# Designing a minibinder for a Flavobacterium DUF1508 protein

The target is a DUF1508 domain-containing protein from Flavobacterium.

Target sequence: MGKFVTTKKPCGKYQVILKSKAGNILLLSSEYTAKISCKKTIELLRIYSQDADKYQKKTTVDWEFYFYLKSKNGQTIGTSPKYLSTFSREQVIERIKKTAPLADVEDLS

Starting binder: DEEIKRLMESAHYRMKRVNRRYHRREEARRAGRSDPALDADVAANAKAILRAIEPLRELLRRLGGYREYQKDLDQQEYYLRKWLRSLA

Modelled complex:
């Protein structure tokens, strides 16, 4: 079962990570000063992960593939790791769509 | 299949090398600099990769990975041809 993990970074800021059941990182949020922002971001991730138009796909100069997940107002609410193929990126997007709506929250902060 | 993953990773690294050199070439052109040796290197490597695309598609069809990686190969072919037109 996949999960949202809220962590507190050494700098004192908080971040949400969406992990697969196997523990692989699917999305990383921005870093926030207030933990309540992580809770809000989780709910946005559940909602907007379902909208294909909110995935902004990117390619690096190193021929790596990744994406941003956007909210309604164009704000980036999640960033993926980088992948070596578009197939791997699309697999992760499908995993996020299946995982995010019902994933439990683990607060490790 | 690990063999298919390894084949596609190899294809990725070939694209990475050419893509980085193409971007360096484009930066030089925007700065008003010409580098014919770099142009020739990019063209030669792009042509070599392009010649390998269809054999790789056929191999993936036989191994069962074609449906999964078809879009990656289509994208590689698209950009290789675009770059070669740019260098012509």
């Amino acid at each position: 079962m996949g999960k949202f993990v809220t962590t507190k970074k050494p700098c004192g800021k908080y971040q949400v990570i969406l992990k697969s059941k196997a523990g692989n990182i699917l999305l990383l949020s921005s870093e926030y000063t207030a933990k309540i922002s992580c809770k809000k971001t989780i709910e946005l991730l559940r909602i907007y992960s379902q909208d294909a138009d909110k995935y902004q796909k990117k390619t690096t100069v190193d021929w790596e593939f990744y994406f941003y997940l956007k909210s309604k107002n164009g704000q980036t609410i999640g960033t993926s790791p980088k992948y070596l193929s578009t197939f791997s990126r699309e697999q992760v997007i499908e995993r996020i769509k299946k995982t995010a709506p019902l994933a439990d929250v683990e607060d490790l902060s | 299949d690990e063999e298919i993953k390894r084949l596609m990773e190899s294809a990725h690294y070939r694209m990475k090398r050419v893509n980085r050199r193409y971007h360096r070439r484009e930066e030089a052109r925007r700065a008003g600099r010409s580098d014919p040796a770099l142009d020739a290197d990019v063209a030669a490597n792009a042509k070599a990769i392009l010649r390998a695309i269809e054999p790789l598609r056929e191999l993936l069809r036989r191994l069962g990975g074609y449906r999964e990686y078809q879009k990656d190969l289509d994208q590689q072919e698209y950009y290789l041809r675009k770059w070669l037109r740019s260098l012509a």

None of these binders has been made or tested, so every structure and outcome is a prediction.

## 1. Which binds more strongly, H12L/R20N/Y69F/K71Y or the starting design?

The starting design, by a wide predicted margin, so it remains the incumbent. The variant cannot be placed reliably on the target. On binder helix 1, H12 originally hydrogen-bonds to the backbone of target W63 and L84, and R20 forms a salt bridge with target D62. Leucine cannot make those bonds and asparagine has no charge, though the helix 3 substitutions at 69 and 71 may contribute too.

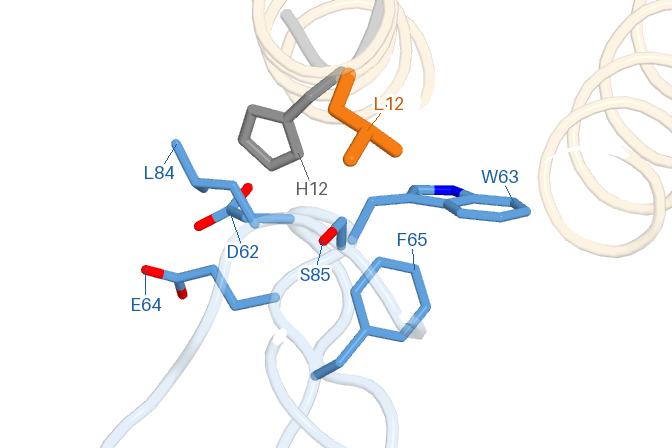
H12L near target W63 and L84, with the old side chain gray, the new one orange and target residues blue. Dashes in these pictures mark polar contacts in a single prediction; the description keeps to bonds found in a majority of the models.

## 2. How should K16Y/N19I/D72S rank against the incumbent?

Far below it in predicted binding, again without a dependable pose. In the incumbent, D72 on binder helix 3 hydrogen-bonds to target T86 and the backbone of T86 and F87. Its carboxylate suits the start of this target helix, where serine may be too short. Isoleucine also cannot reproduce binder N19's bond to the target V61 backbone.

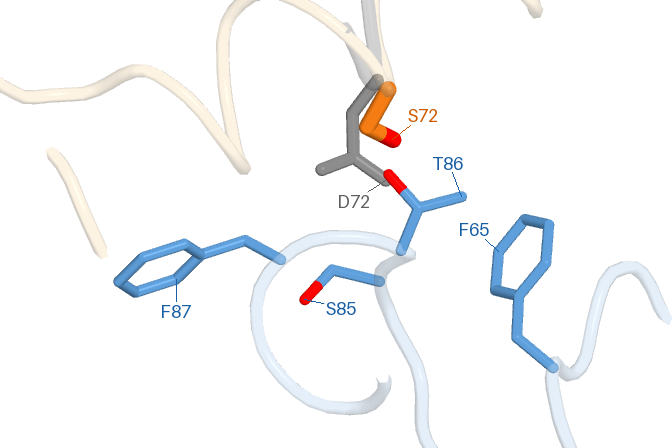
D72S overlaid on the earlier pose, near target S85, T86 and F87.

## 3. True or false: would H12R/N19S boost affinity?

True, predicted affinity rises, and this variant becomes the incumbent. Binder R12 hydrogen-bonds to the backbone of target D62 and W63, where histidine bonded to W63 and L84. S19 keeps the bond to the target V61 backbone but gives up contact with W63. Arginine's long reach may suit these backbone carbonyls, although neither substitution is isolated.

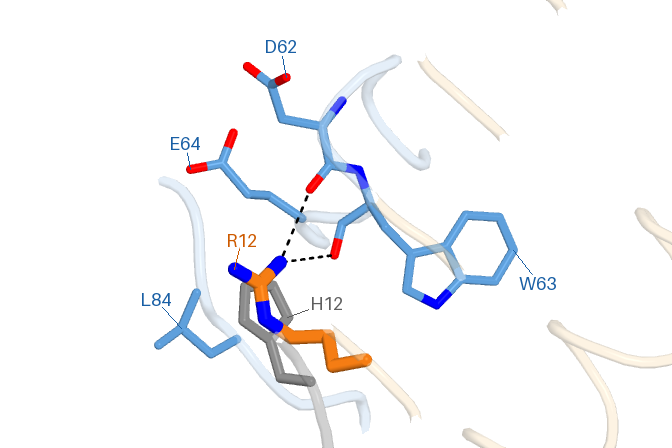
H12R beside target D62, W63 and L84.

## 4. What would S19N/R20M/K71Y do to target engagement?

It is predicted to weaken it, so the incumbent stays. Binder N19 adds a bond to the target T60 backbone, and Y71 settles against target T86, F87 and E90. However, M20 only grazes target V61, and the salt bridge to D62 is gone. The new contacts apparently cannot offset that loss and the looser fit of binder D72 and Q76.

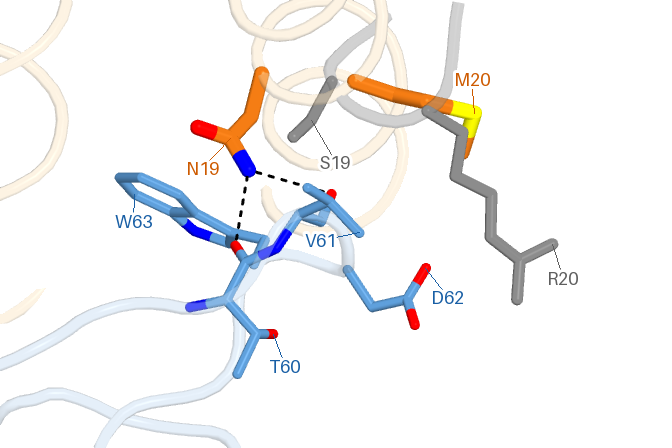
S19N/R20M beside target T60, V61, D62 and W63.

## 5. Which binds more strongly, M8H/E68Y/Q76F or the incumbent?

The variant appears stronger in the model and is carried forward. On helix 1, binder H8 reaches target S85, which methionine did not steadily touch. On helix 3, Y68 and F76 keep their predecessors' partners, target F87 and W63. Aromatic rings plausibly cover these exposed aromatics better than polar side chains do, but the three substitutions share the credit.

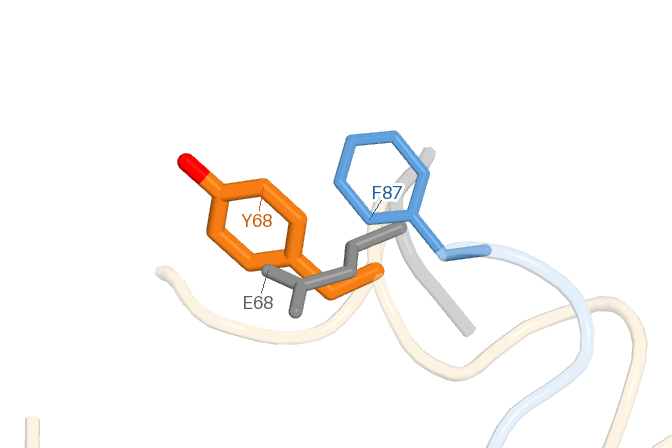
E68Y beside target F87.

## 6. How should M15V/R20A/H23T rank against the incumbent?

Far below it in predicted affinity. All three substitutions shorten side chains along binder helix 1. V15 still meets target W63, but A20 loses the salt bridge to D62 and T23 loses touch with V61. Binder S19 also trades its V61 backbone bond for one to W63. The helix seems to lose much of its hold on this target loop.

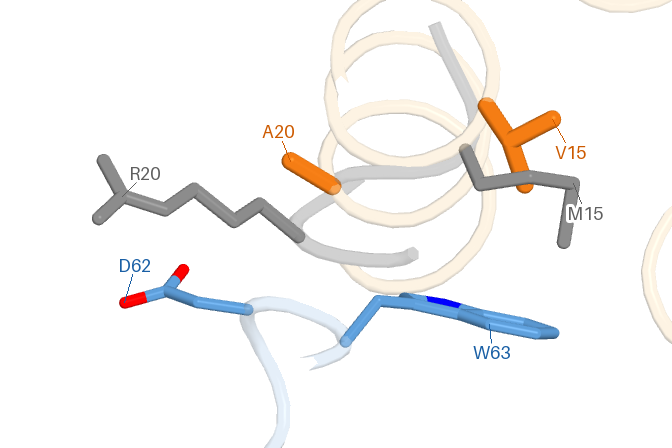
M15V/R20A near target D62 and W63.

## 7. True or false: would S19G/Y68W/D72G/F76Q boost affinity?

False; predicted affinity falls sharply, and the binding pose is uncertain. Glycines remove the binder side chains that hydrogen-bond to target V61 and T86, and may destabilize both helices. F76Q withdraws a ring from target W63, while Y68W puts a larger one where tyrosine met F87. Their separate effects cannot be told apart.

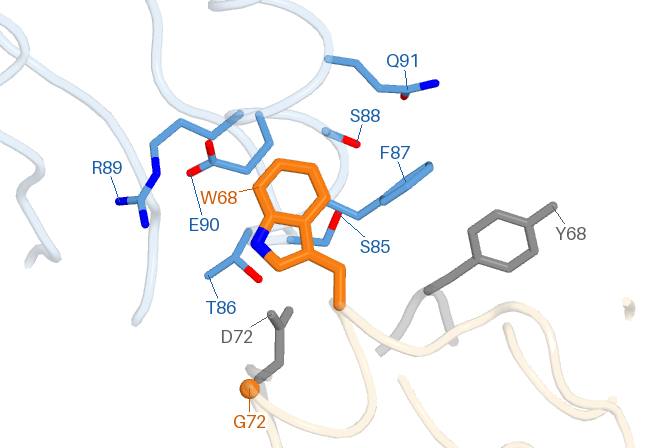
D72G/Y68W overlaid on the earlier pose, near target S85, T86, F87 and E90.

## 8. What would H23V/E58A/Q70E/Y79H do to target engagement?

It is predicted to strengthen it, giving a new incumbent. Binder H79 touches target W63 as tyrosine did, and V23 only brushes V61, which S19 now leans on. Positions 58 and 70 have no steady target contact, and R12 loses its bond to the W63 backbone. The contacts do not clearly explain the gain.

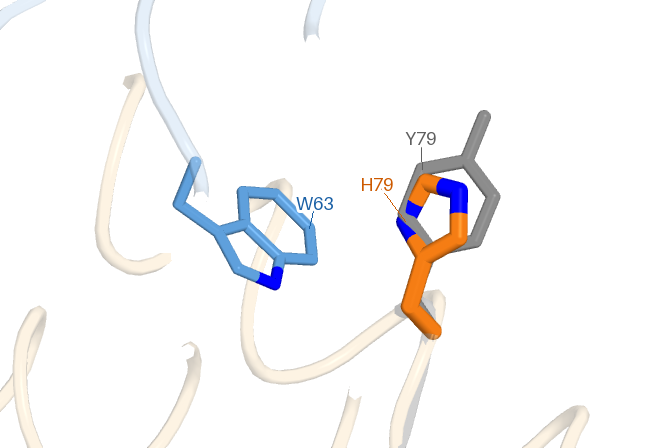
Y79H beside target W63.

## 9. Which binds more strongly, K5E/A31Q/I49A/Q75S or the incumbent?

The variant is predicted to, and it takes over. Only position 75, on binder helix 3, contacts the target, and serine there largely withdraws from W63. Binder Y68 gains contact with target E90 and Y69 with F87, while D72 loses F65 and S85. A small resettling of helix 3 may help, but the cause is unclear.

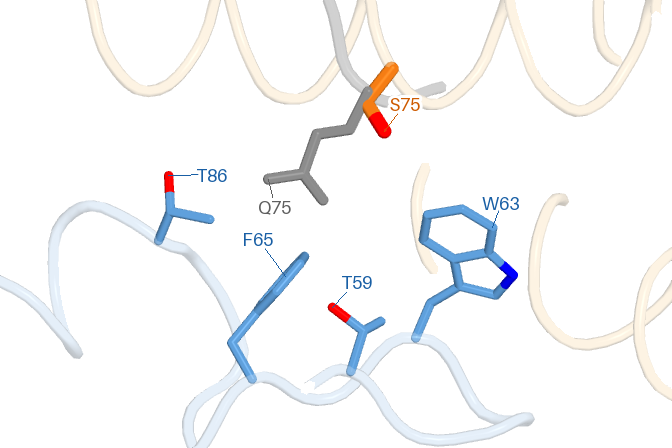
Q75S near target W63, F65 and T86.

## 10. How should E9N/M15Q/K16Y/D72N rank against the incumbent?

Far below it, with no trustworthy pose predicted. Asparagine keeps the shape of binder D72 but removes the charge that likely strengthens its bonds to target T86. M15Q also makes a nonpolar partner of target W63 polar, and K16Y removes a positive charge beside D62. Any of these could contribute.

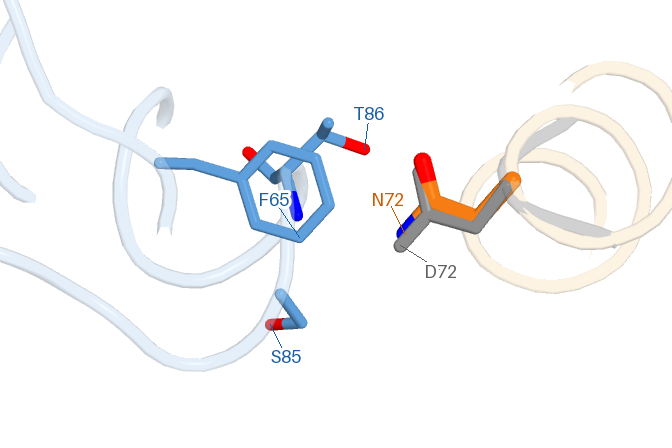
D72N overlaid on the earlier pose, near target F65, S85 and T86.

## 11. True or false: would R12Y/S19A/R20M/D72I boost affinity?

False; modelled affinity drops steeply, and the variant finds no settled position. All four replaced binder residues make polar links to the target: R12 and R20 with D62, S19 with V61, and D72 with T86. The more hydrophobic replacements probably leave those target groups without suitable partners.

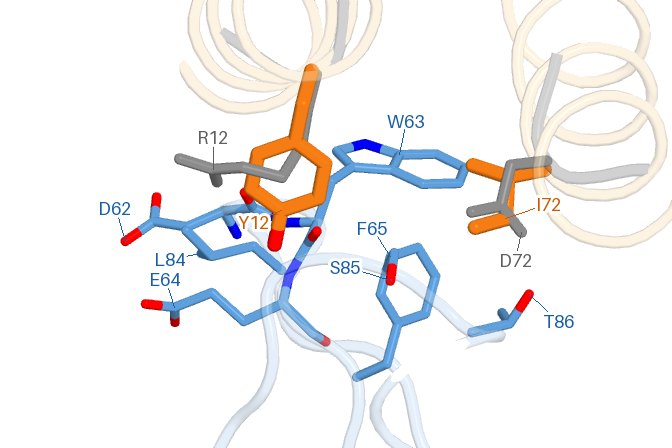
R12Y/D72I overlaid on the earlier pose, near target D62, W63, L84 and T86.

## 12. What would E9L/K16I/D72E/F76L do to target engagement?

It is predicted to weaken it greatly, leaving the pose in doubt. Glutamate preserves the charge of binder D72 but is longer, so reach may matter as much as charge at target T86. That remains an inference, since the variant also loses the lysine beside target D62 and the ring against W63.

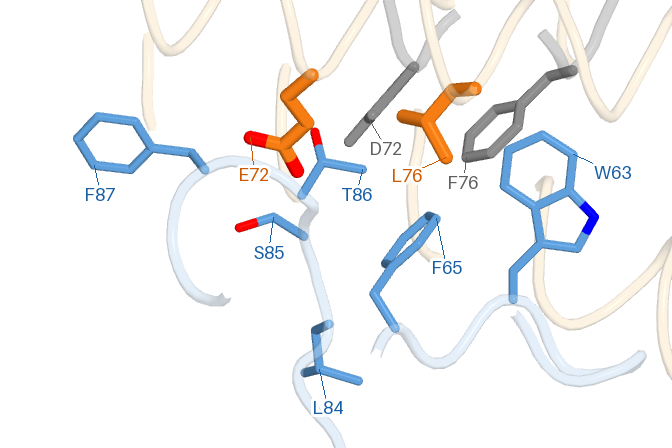
D72E/F76L near target W63, F65, T86 and F87.

## 13. Which binds more strongly, E9Q/S19N/R20L/F76Y or the incumbent?

The incumbent, by a large predicted margin. Binder Q9 gains a bond to the target L84 backbone, and Y76 keeps contact with W63. But N19 loses serine's bond to target V61, and L20 has no steady contact where arginine paired with D62. Those losses along the loop probably outweigh the new bond.

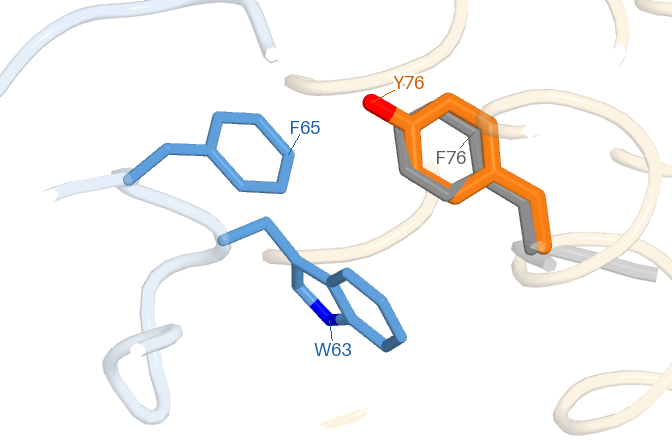
F76Y near target W63 and F65.

## 14. How should D1M/E9N/S10R/V42I rank against the incumbent?

About level in predicted binding, so the incumbent stays. Binder N9 skims target L84 just as glutamate did, and the other three positions make no steady contact. Binder S19 gains a bond to target W63 without evident benefit. This suggests that E9N was not the main problem in variant 10.

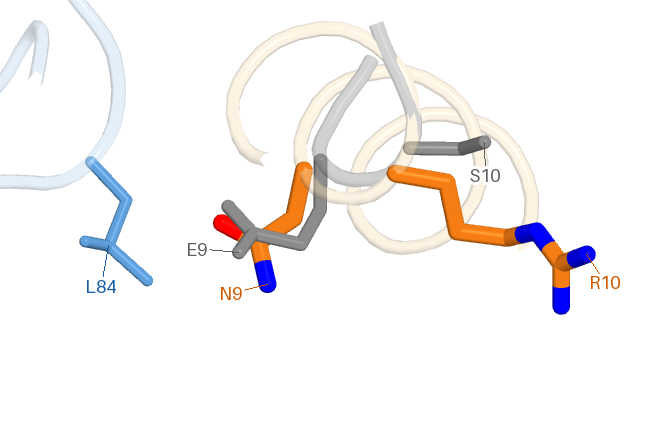
E9N/S10R near target L84.

## 15. True or false: would R20Q/V23R/Y68N boost affinity?

False; predicted affinity goes down a long way. Binder Q20 hardly reaches target D62, though R23 takes over the salt bridge and bonds to the V61 backbone. N68 still touches target F87 and gains a backbone bond to T86, but loses E90. Moving the arginine may be a poor exchange, or losing the tyrosine ring may be costly.

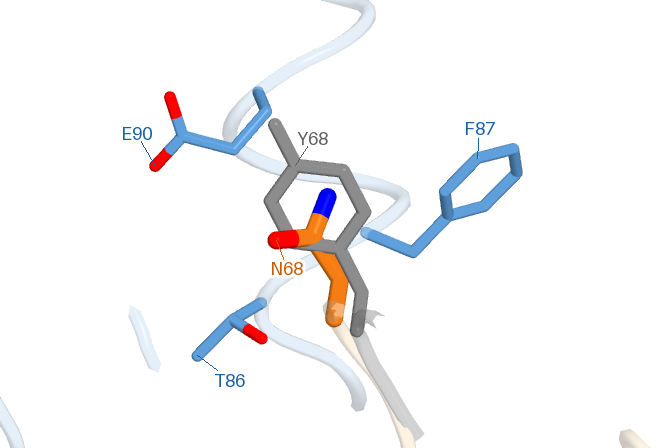
Y68N near target T86, F87 and E90.

## 16. What would M15G/R20I/Y68T/S75P do to target engagement?

Much weaker engagement is expected, and the model gives no reliable pose. The binder loses the methionine against target W63, the arginine paired with D62 and the ring against F87. Glycine and proline also tend to disrupt helices, so both contacting helices may suffer.

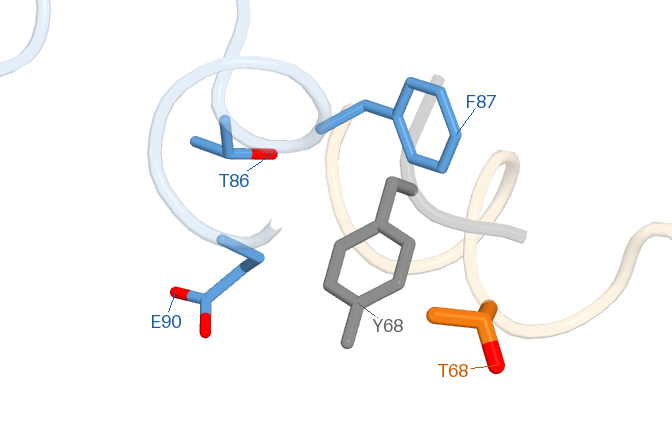
Y68T overlaid on the earlier pose, near target T86, F87 and E90.

## 17. Which binds more strongly, R12Q/D72S or the incumbent?

The incumbent is predicted to be far stronger, and the variant's placement is uncertain. Binder R12 bonds to the target D62 backbone and rests against W63 and L84, while D72 bonds to T86. Both replacements are polar but shorter and uncharged, suggesting that polarity alone is insufficient at one or both sites.

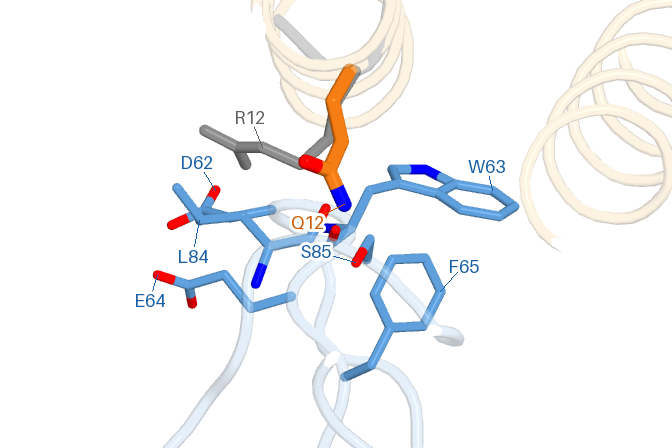
R12Q overlaid on the earlier pose, near target D62, W63 and L84.

## 18. How should Y13L/A28L/K47E rank against the incumbent?

Above it in predicted binding, and the substitutions are kept. Binder positions 13 and 28 on helix 1, and 47 on helix 2, have no steady target contact before or after. The contacts therefore offer no explanation, and an effect on the binder's fold or overall charge is only a possibility.

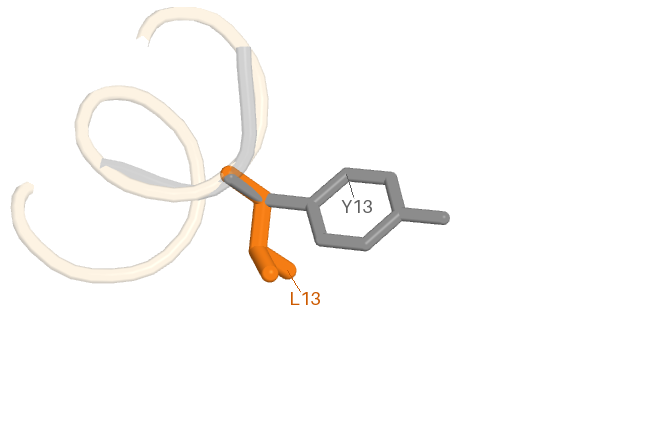
Y13L, with no target residue close enough to draw.

## 19. True or false: would S19H/R20Q boost affinity?

False; predicted affinity goes down, and the incumbent stays. Binder H19 keeps serine's hydrogen bonds to target V61 and W63 and adds close contact with W63. Q20 offers target D62 a neutral hydrogen bond in place of the salt bridge. The lost charge pairing is the likelier cause, consistent with the other variants at position 20.

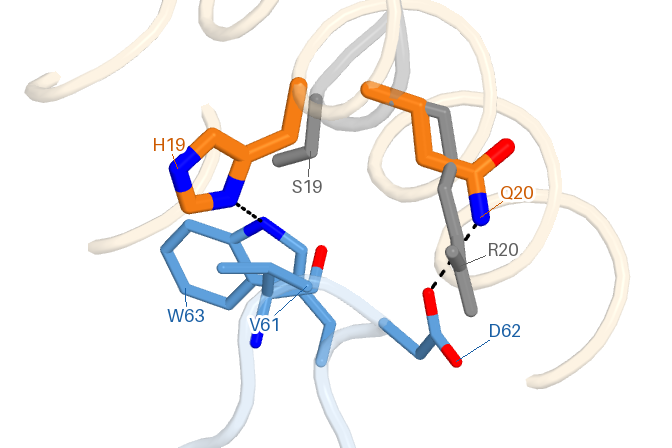
S19H/R20Q beside target V61, D62 and W63.

## What does this target want from a binder?

The best design is variant 18, which also carries the substitutions of variants 3, 5, 8 and 9. It is predicted to bind far better than the start, with a confidently modelled interface.

Final binder: DEEIERLHESARLRMKRVSRRYVRREELRRQGRSDPALDADVAANAEAALRAIEPLRALLRRLGGYRYYEKDLDSFEYHLRKWLRSLA

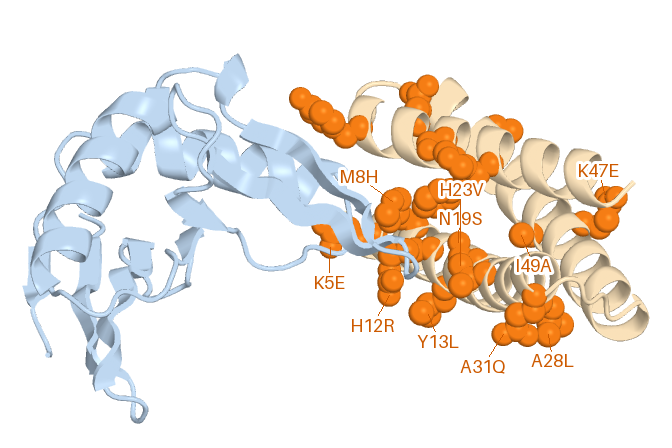
The final complex, with the target pale blue, the binder pale orange and side chains that differ from the start as orange spheres.

The predictions favor a charged anchor on each contacting binder helix: R20 paired with target D62, and D72 hydrogen-bonded to target T86. Every variant replacing either fares worse, and every one replacing D72 loses a reliable pose, though other substitutions always accompany these changes.

Along the target loop, they favor arginine at binder position 12 and serine at 19 for backbone hydrogen bonds, with K16 beside target D62 and V23 against V61. Target W63 is best served by nonpolar or aromatic neighbors, here binder M15, F76, H79 and W83. Binder Y68 and Y69 cover target F87, and H8 meets S85.

The predictions argue against neutralizing or resizing the anchors, trading polar links for hydrophobic bulk, and putting glycine or proline in the contacting helices. Extra contacts elsewhere do not make up for a lost anchor in any of these variants.